Researcher: The target is a magnesium chelatase domain-containing protein from Eubacteriales.

Target sequence: MFSKSYCAAILGIEGVPVQVEADVSDGLPCFDMVGFLASEVKEAKERVRIALKNSEFRLPPKRITINLSPADIRKEGTAFDFPIAIAILAASGYVPQENINDCMLIGELSLNGHLQRVNGVLPMTYAAAKHGFKRCLVPMDNVKEGAVVTGIEVIGIQTLHEAVEYL

Starting minibinder: RRRRRKMSAEDAVEVLRLVALVNRSKGLSRREKVRAVKTLIKMIQAVENNEASRVVEKIIERRYGDDVRDVLRRRR

Predicted complex (target, then binder):
């Protein structure tokens, strides 16, 4: 199954949307991530894997491939944990794809599946509004920062399970 | 096509618009405003310094003073 979710990268003084593609297929179980990724983004796969397990989402033994595009933008920071997890859940049938097409998803995941505060929510939310996203889901600890931006609905999320119920 | 090596006049207007949104927020505490503005300063410092970036930083420093001086001291 194939899915897409969205986040943003900060490129200098500009926020730029990043598409997170997930493919969950049969084959030798693995979890691979590709794109122009800083070390801390590559580390997201372990946080996401454990957060999904501890939020009572059991990933069957599948081949998981994650692509962050555009390929020519370096992705940094920890905000990609949340959109990666949601993309995997969408590709696994837990989240309807149509419910995330217009959402930007921002957040780091703890091993318990809680969304943690991240830097840059203000410029990322601004980029979401500017690029026509209707909703921006952010860690609850960042919701006030995101809500400063007009023209987009900003929703504070505490846990991965809460996010799935909302979506 | 990622060409953000220097701050354009349009970039400066956008950053100042974000600063104004933070300043006018009724929901953010002073400390939360400072945290948000520090993120904007770090973004400004990630691009090549020019007249526009210096003007934006000066405007921010005037409003926030000592609260943001630690990030401004790292100089570009």
């Amino acid at each position: 199954m194939f899915s897409k979710s969205y986040c943003a990268a900060i490129l200098g003084i500009e926020g730029v949307p990043v598409q997170v593609e997930a493919d969950v297929s049969d084959g030798l179980p693995c979890f691979d991530m590709v794109g122009f990724l800083a070390s801390e983004v590559k580390e997201a796969k372990e946080r996401v894997r454990i957060a999904l397990k501890n939020s009572e989402f059991r990933l069957p033994p599948k081949r998981i491939t994650i692509n962050l595009s555009p390929a020519d933008i370096r992705k940094e920071g920890t905000a990609f944990d949340f959109p990666i997890a949601i993309a995997i859940l969408a590709a696994s049938g837990y989240v309807p794809q149509e419910n995330i097409n217009d959402c930007m998803l921002i957040g780091e995941l703890s091993l318990n599946g809680h969304l943690q505060r991240v830097n840059g929510v203000l410029p990322m939310t601004y980029a979401a509004a500017k690029h026509g996203f209707k909703r921006c889901l952010v860690p609850m600890d960042n919701v006030k920062e995101g809500a400063v931006v007009t023209g987009i609905e900003v929703i504070g999320i505490q846990t991965l399970h809460e996010a799935v119920e909302y979506l | 096509r990622r060409r953000r090596r220097k701050m354009s006049a349009e970039d400066a207007v956008e950053v100042l618009r974000l600063v104004a949104l933070v300043n006018r927020s009724k929901g953010l505490s002073r400390r939360e405003k400072v945290r948000a503005v520090k993120t904007l300063i770090k973004m400004i410092q990630a691009v090549e310094n020019n007249e526009a970036s210096r003007v934006v930083e000066k405007i921010i420093e005037r409003r926030y003073g000592d609260d943001v001086r630690d990030v401004l001291r790292r100089r570009r």

Modeller: All the structures and binding effects we discuss are computed predictions, with nothing measured.

Researcher: The first design is M7→Q. This binder loop methionine packs on target I13. What happens?

Modeller: The modelled interaction gets weaker. Q7 makes no lasting contact, probably because a polar amide suits isoleucine's greasy surface poorly.

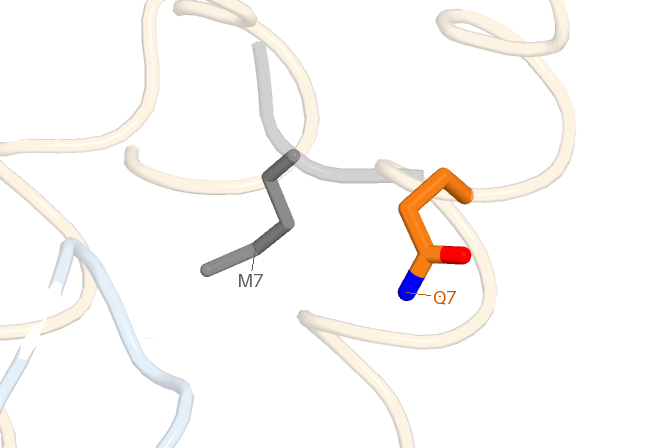
M7→Q, with the old binder overlaid on the new pose; close-ups show old side chains gray, new ones orange and target residues blue, though none is near enough here. Only one of the repeated predictions is pictured each time, with dashes for its possible hydrogen bonds; some don't hold up in repeat predictions, and the text doesn't count them.

Researcher: What about M43→N with I44→W, in binder helix 2? M43 packs on target I10, I13 and P123, while I44 grazes I13.

Modeller: The predicted effect is negative. W44 rests on target I13, but N43 keeps only I10. Losing methionine's nonpolar reach may be the cost, though the mutations aren't separated.

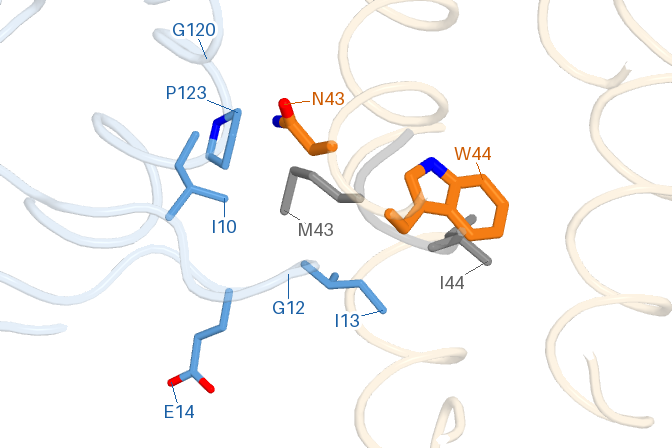
M43→N and I44→W near target I10, I13 and P123.

Researcher: And R2→A, at a binder loop residue with no steady target contact?

Modeller: The modelled interaction is essentially unchanged. Alanine makes no steady contact either, so the starting design remains the running best.

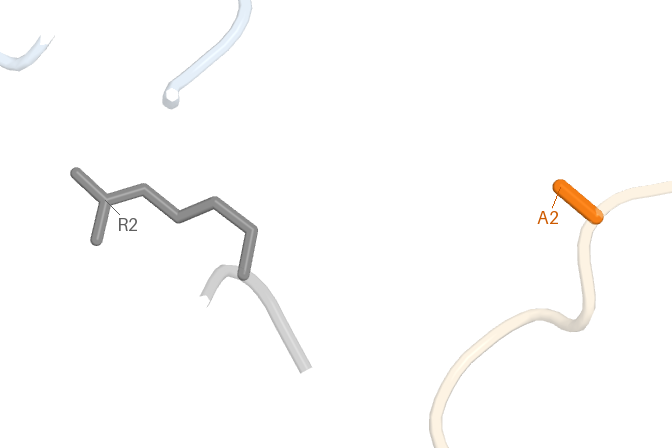
R2→A, with the old binder overlaid on the new pose and no target residue near enough to draw.

Researcher: Take R4→K, R17→Y, A36→L and V47→E. Binder R4 has no steady partner, R17 brushes target Y126, A36 brushes L122, and V47 packs on G12 and I13.

Modeller: Together their predicted effect is neutral. Y17 packs on target Y126 and L36 on E145, but E47 keeps only G12, and binder E14 loses its hydrogen bond to Y126. Gains and losses may cancel.

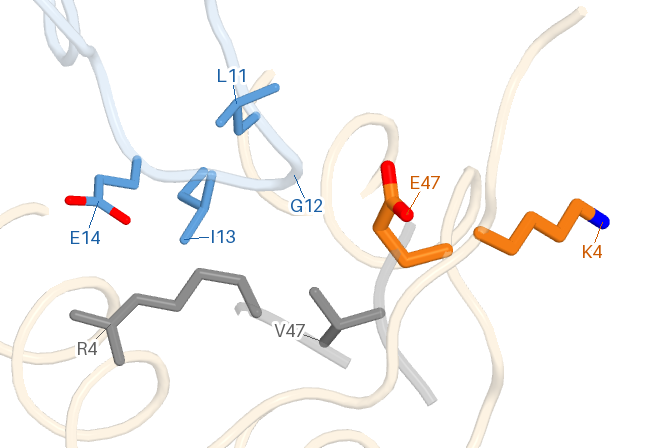
V47→E and R4→K with target L11, G12, I13 and E14.

Researcher: How about R4→L, L18→E, E32→N and R35→L? Binder R4 is free, and L18, in helix 1, packs on target L122 and Y126. E32 grazes target K144, and R35 lies near the like-charged R117.

Modeller: The predicted effect is strongly negative, with no reliable binding arrangement. A charge at binder position 18, against nonpolar surface, is a plausible cause, but any of the mutations could contribute.

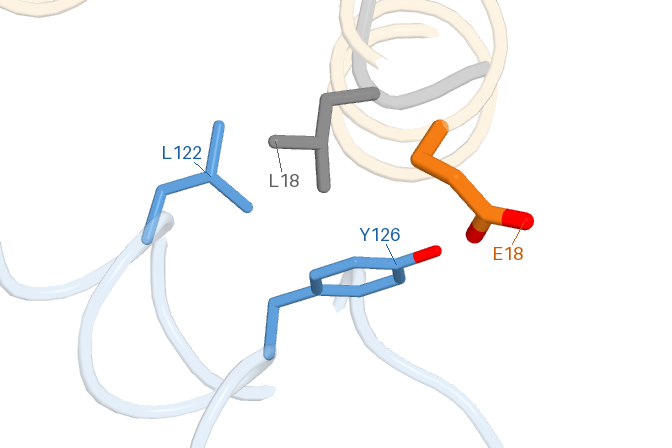
L18→E by target L122 and Y126, overlaid on the earlier pose.

Researcher: Next is E32→D with V47→I. Binder E32 skims target K144, and V47 sits on G12 and I13.

Modeller: The modelled interaction stays about level. D32 forms a salt bridge with target R117 and I47 keeps valine's contacts, while binder L18 slips off target L122. A new salt bridge doesn't guarantee a net gain.

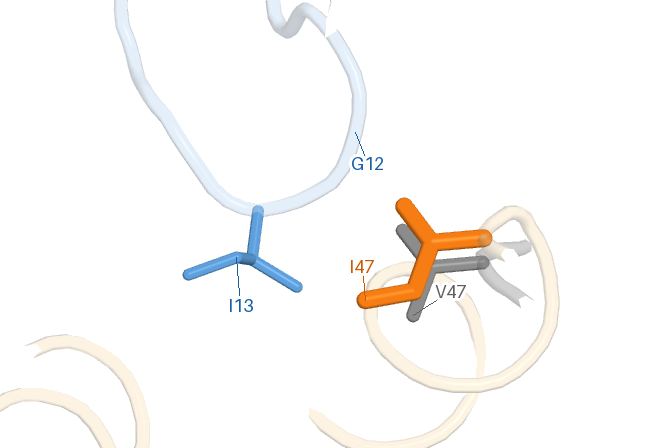
V47→I beside target G12 and I13.

Researcher: What do R4→K, D11→R, E14→D and L18→V do? Binder R4 is free. In helix 1, D11 packs on target I13, E14 packs on and hydrogen-bonds to Y126, and L18 covers L122 and Y126.

Modeller: The modelled interaction gets much weaker, leaving the binder's placement uncertain. The shorter side chains at 14 and 18 may fail to reach target Y126, though the charge reversal at 11 could also matter.

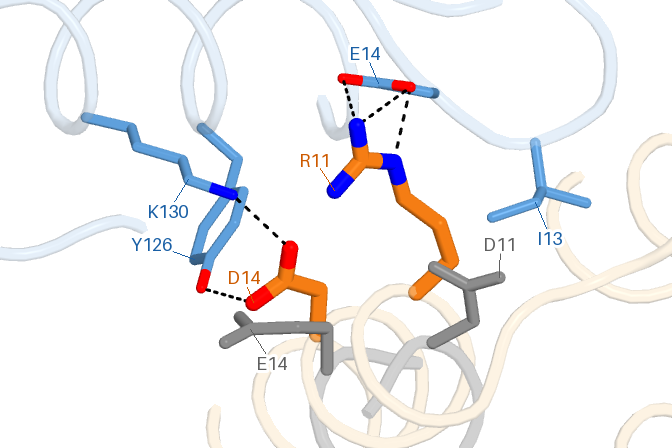
D11→R and E14→D near target I13, E14, Y126 and K130.

Researcher: Suppose we pair R4→L with I44→D. Binder R4 has no steady contact, and I44 only brushes target I13.

Modeller: That has a large negative predicted effect, and no dependable pose emerges. Those sparse contacts don't explain it. Aspartate might destabilize helix 2 or sit badly beside target I13, but R4→L isn't cleared.

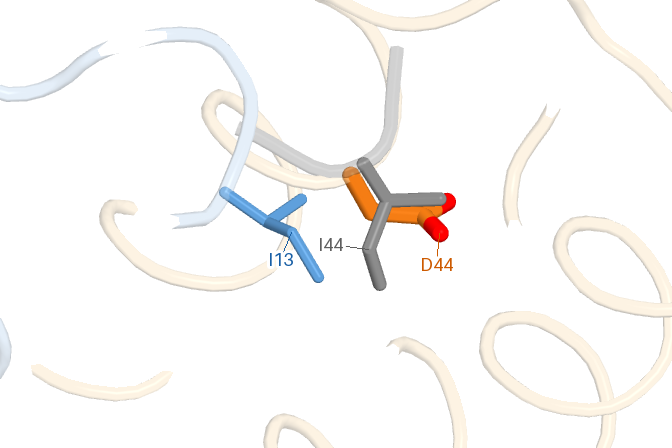
I44→D beside target I13.

Researcher: Consider R2→E, V15→D, L21→F and L28→V. Binder R2 is free, V15 grazes target I13, L21 packs on V148, and L28 on K144 and V148.

Modeller: The modelled interaction is far weaker, with no convincing placement. D15 may bring charge into a nonpolar area, and reshaping 21 and 28 may spoil the fit around target V148.

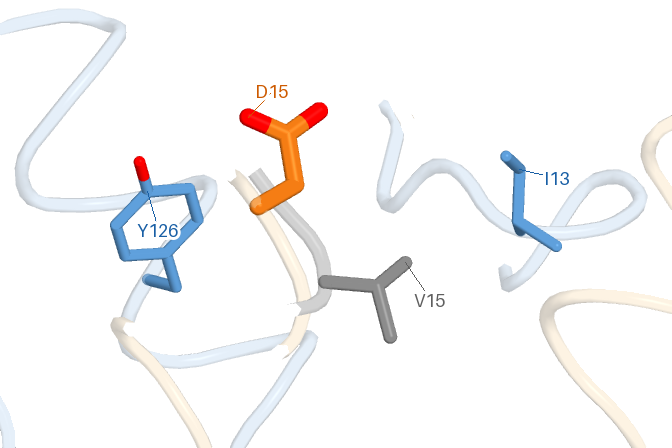
V15→D near target I13 and Y126, overlaid on the earlier pose.

Researcher: And R17→S, E32→Y, R35→D and V47→L? Binder R17 skims target Y126, E32 skims K144, R35 is near R117, and V47 packs on G12 and I13.

Modeller: The predicted effect is sharply negative, and the complex is uncertain. An aspartate near target R117 looks attractive on paper, so the old contacts offer no clear explanation.

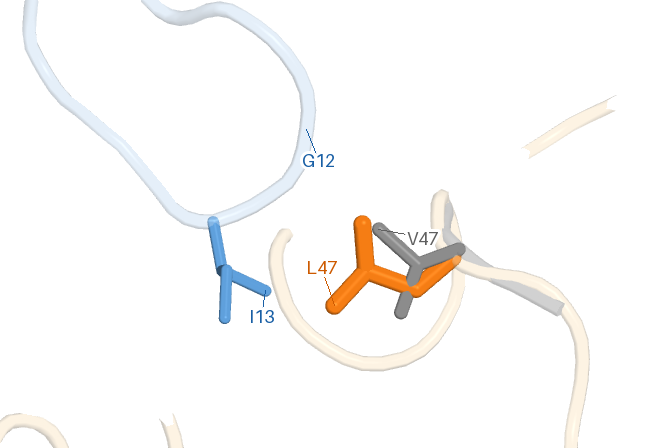
V47→L by target G12 and I13, overlaid on the earlier pose.

Researcher: What about E14→W with V15→A? Binder E14 packs on and hydrogen-bonds to target Y126, and V15 lightly touches I13.

Modeller: The modelled interaction weakens. W14 packs on target I13, E14 and Y126, and A15 still grazes I13. The extra packing may not repay the lost hydrogen bond, or trimming V15 may cost something.

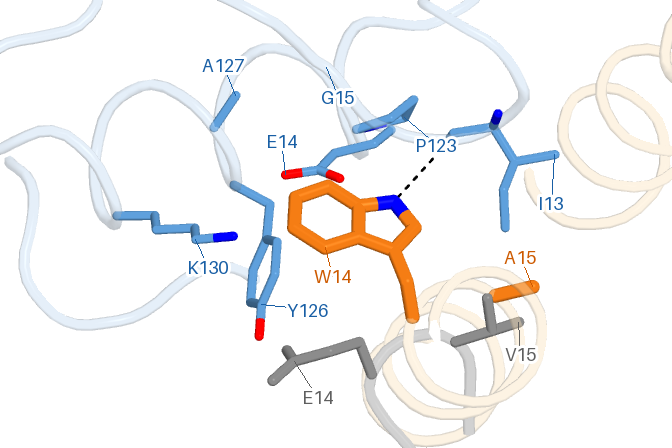
E14→W and V15→A near target I13, E14, Y126 and K130.

Researcher: Take L18→M alone. That binder leucine lies on target L122 and Y126.

Modeller: The predicted effect is positive, and this becomes the running best. M18 keeps both contacts and adds target P123. Its long, flexible, nonpolar side chain probably follows this helical surface more closely.

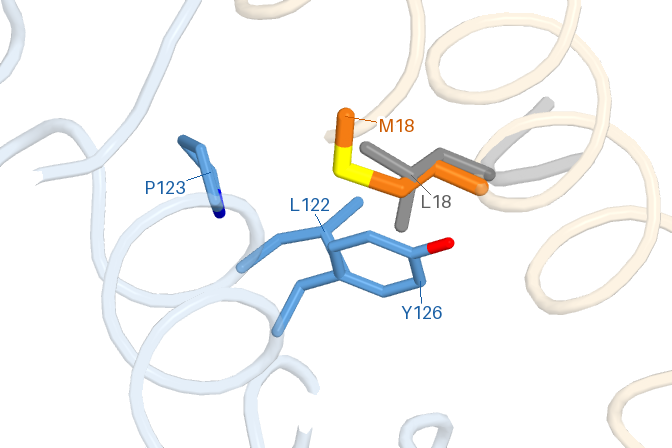
L18→M against target L122, P123 and Y126.

Researcher: On that background, what of M18→Y with L28→Y? Binder M18 covers target L122, P123 and Y126, and loop residue L28 touches K144 and V148.

Modeller: The modelled interaction gets much weaker, without a trustworthy pose. A rigid ring may be too bulky at either site. The running best keeps M18 and L28.

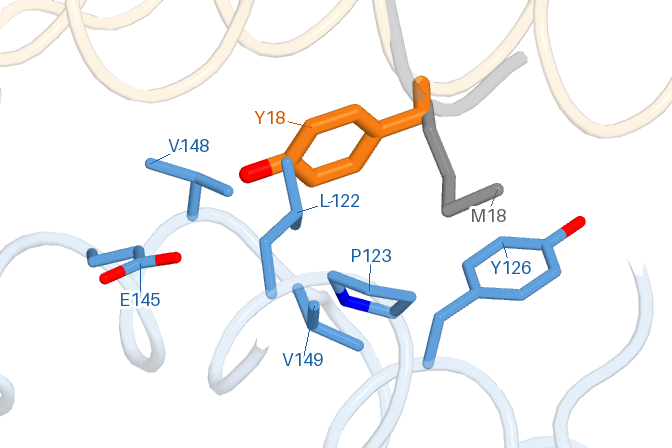
M18→Y near target L122, P123 and Y126, overlaid on the earlier pose.

Researcher: How about R17→E with L28→M? Binder R17 grazes target Y126, and L28 rests on K144 and V148.

Modeller: The modelled interaction gets stronger, so both carry into the running best. E17 packs on and hydrogen-bonds to target Y126, while M28 lies on K144 and E145. Binder E14 trades its Y126 hydrogen bond for a salt bridge with target K130. This polar rearrangement may help, though neither mutation is isolated.

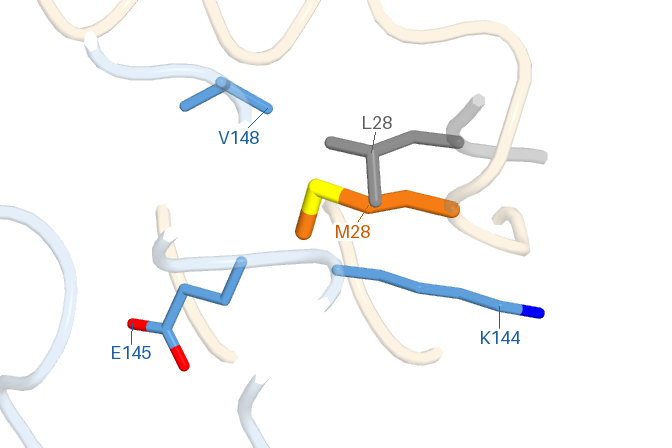
L28→M beside target K144, E145 and V148.

Researcher: Now L21→M, G27→L, T39→V and A46→S. Binder L21 packs on target V148, and G27's backbone hydrogen-bonds to K144. In helix 2, T39 brushes target N119, G120 and P123, and A46 brushes G12.

Modeller: The predicted effect is positive, and all are kept. M21 spans target Y126, V148 and V149, L27 packs on K144, V39 packs on N119, and S46 hydrogen-bonds to G12's backbone. Fuller packing and that bond probably help, but the credit is shared.

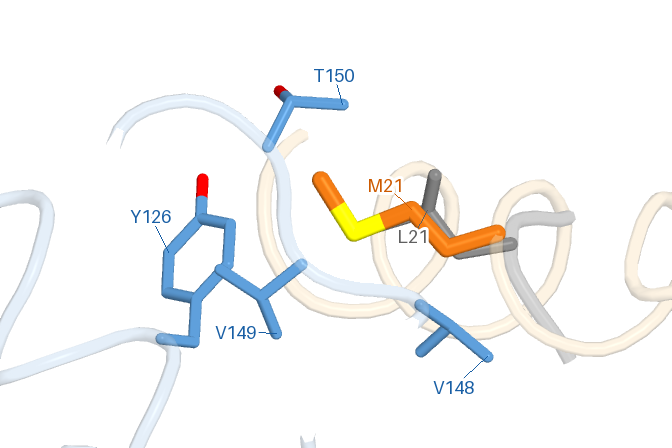
L21→M among target Y126, V148, V149 and T150.

Researcher: Which design is best overall?

Modeller: That last one, with a confidently modelled interface and far stronger predicted binding than the start.

Final sequence: RRRRRKMSAEDAVEVLEMVAMVNRSKLMSRREKVRAVKVLIKMIQSVENNEASRVVEKIIERRYGDDVRDVLRRRR

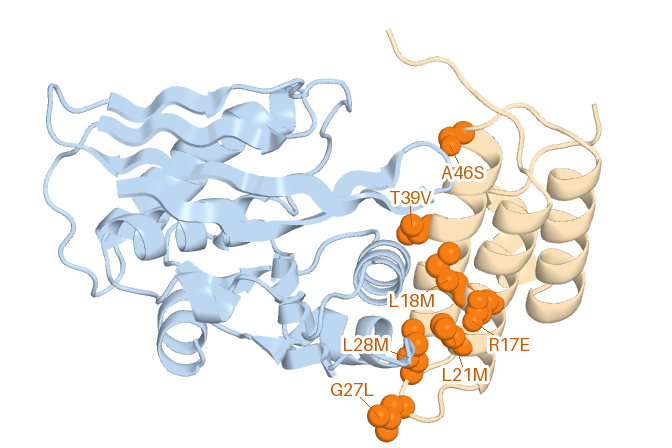
The final complex, with the target pale blue, the binder pale orange and side chains that differ from the start as orange spheres.

Researcher: What does this target want from a binder?

Modeller: The predictions favor flexible nonpolar side chains across its hydrophobic surface. Binder M18 and M21 cover the area from target L122, P123 and Y126 to V148 and V149, while M7 and M43 cover I13, with M43 also reaching I10 and P123. Only the methionines at 7 and 18 are supported by single mutations.

Around these, the favored design places binder glutamates at 14 and 17 for target K130 and Y126, L27 and M28 against target K144, V39 on target N119, and S46 by target G12's backbone.

The predictions disfavor polar replacements at binder 7 and 43, aspartate at 15 or 44, charged, shorter or aromatic residues at 18, and tryptophan at 14. Most of those warnings come from combined mutations, so they remain tentative.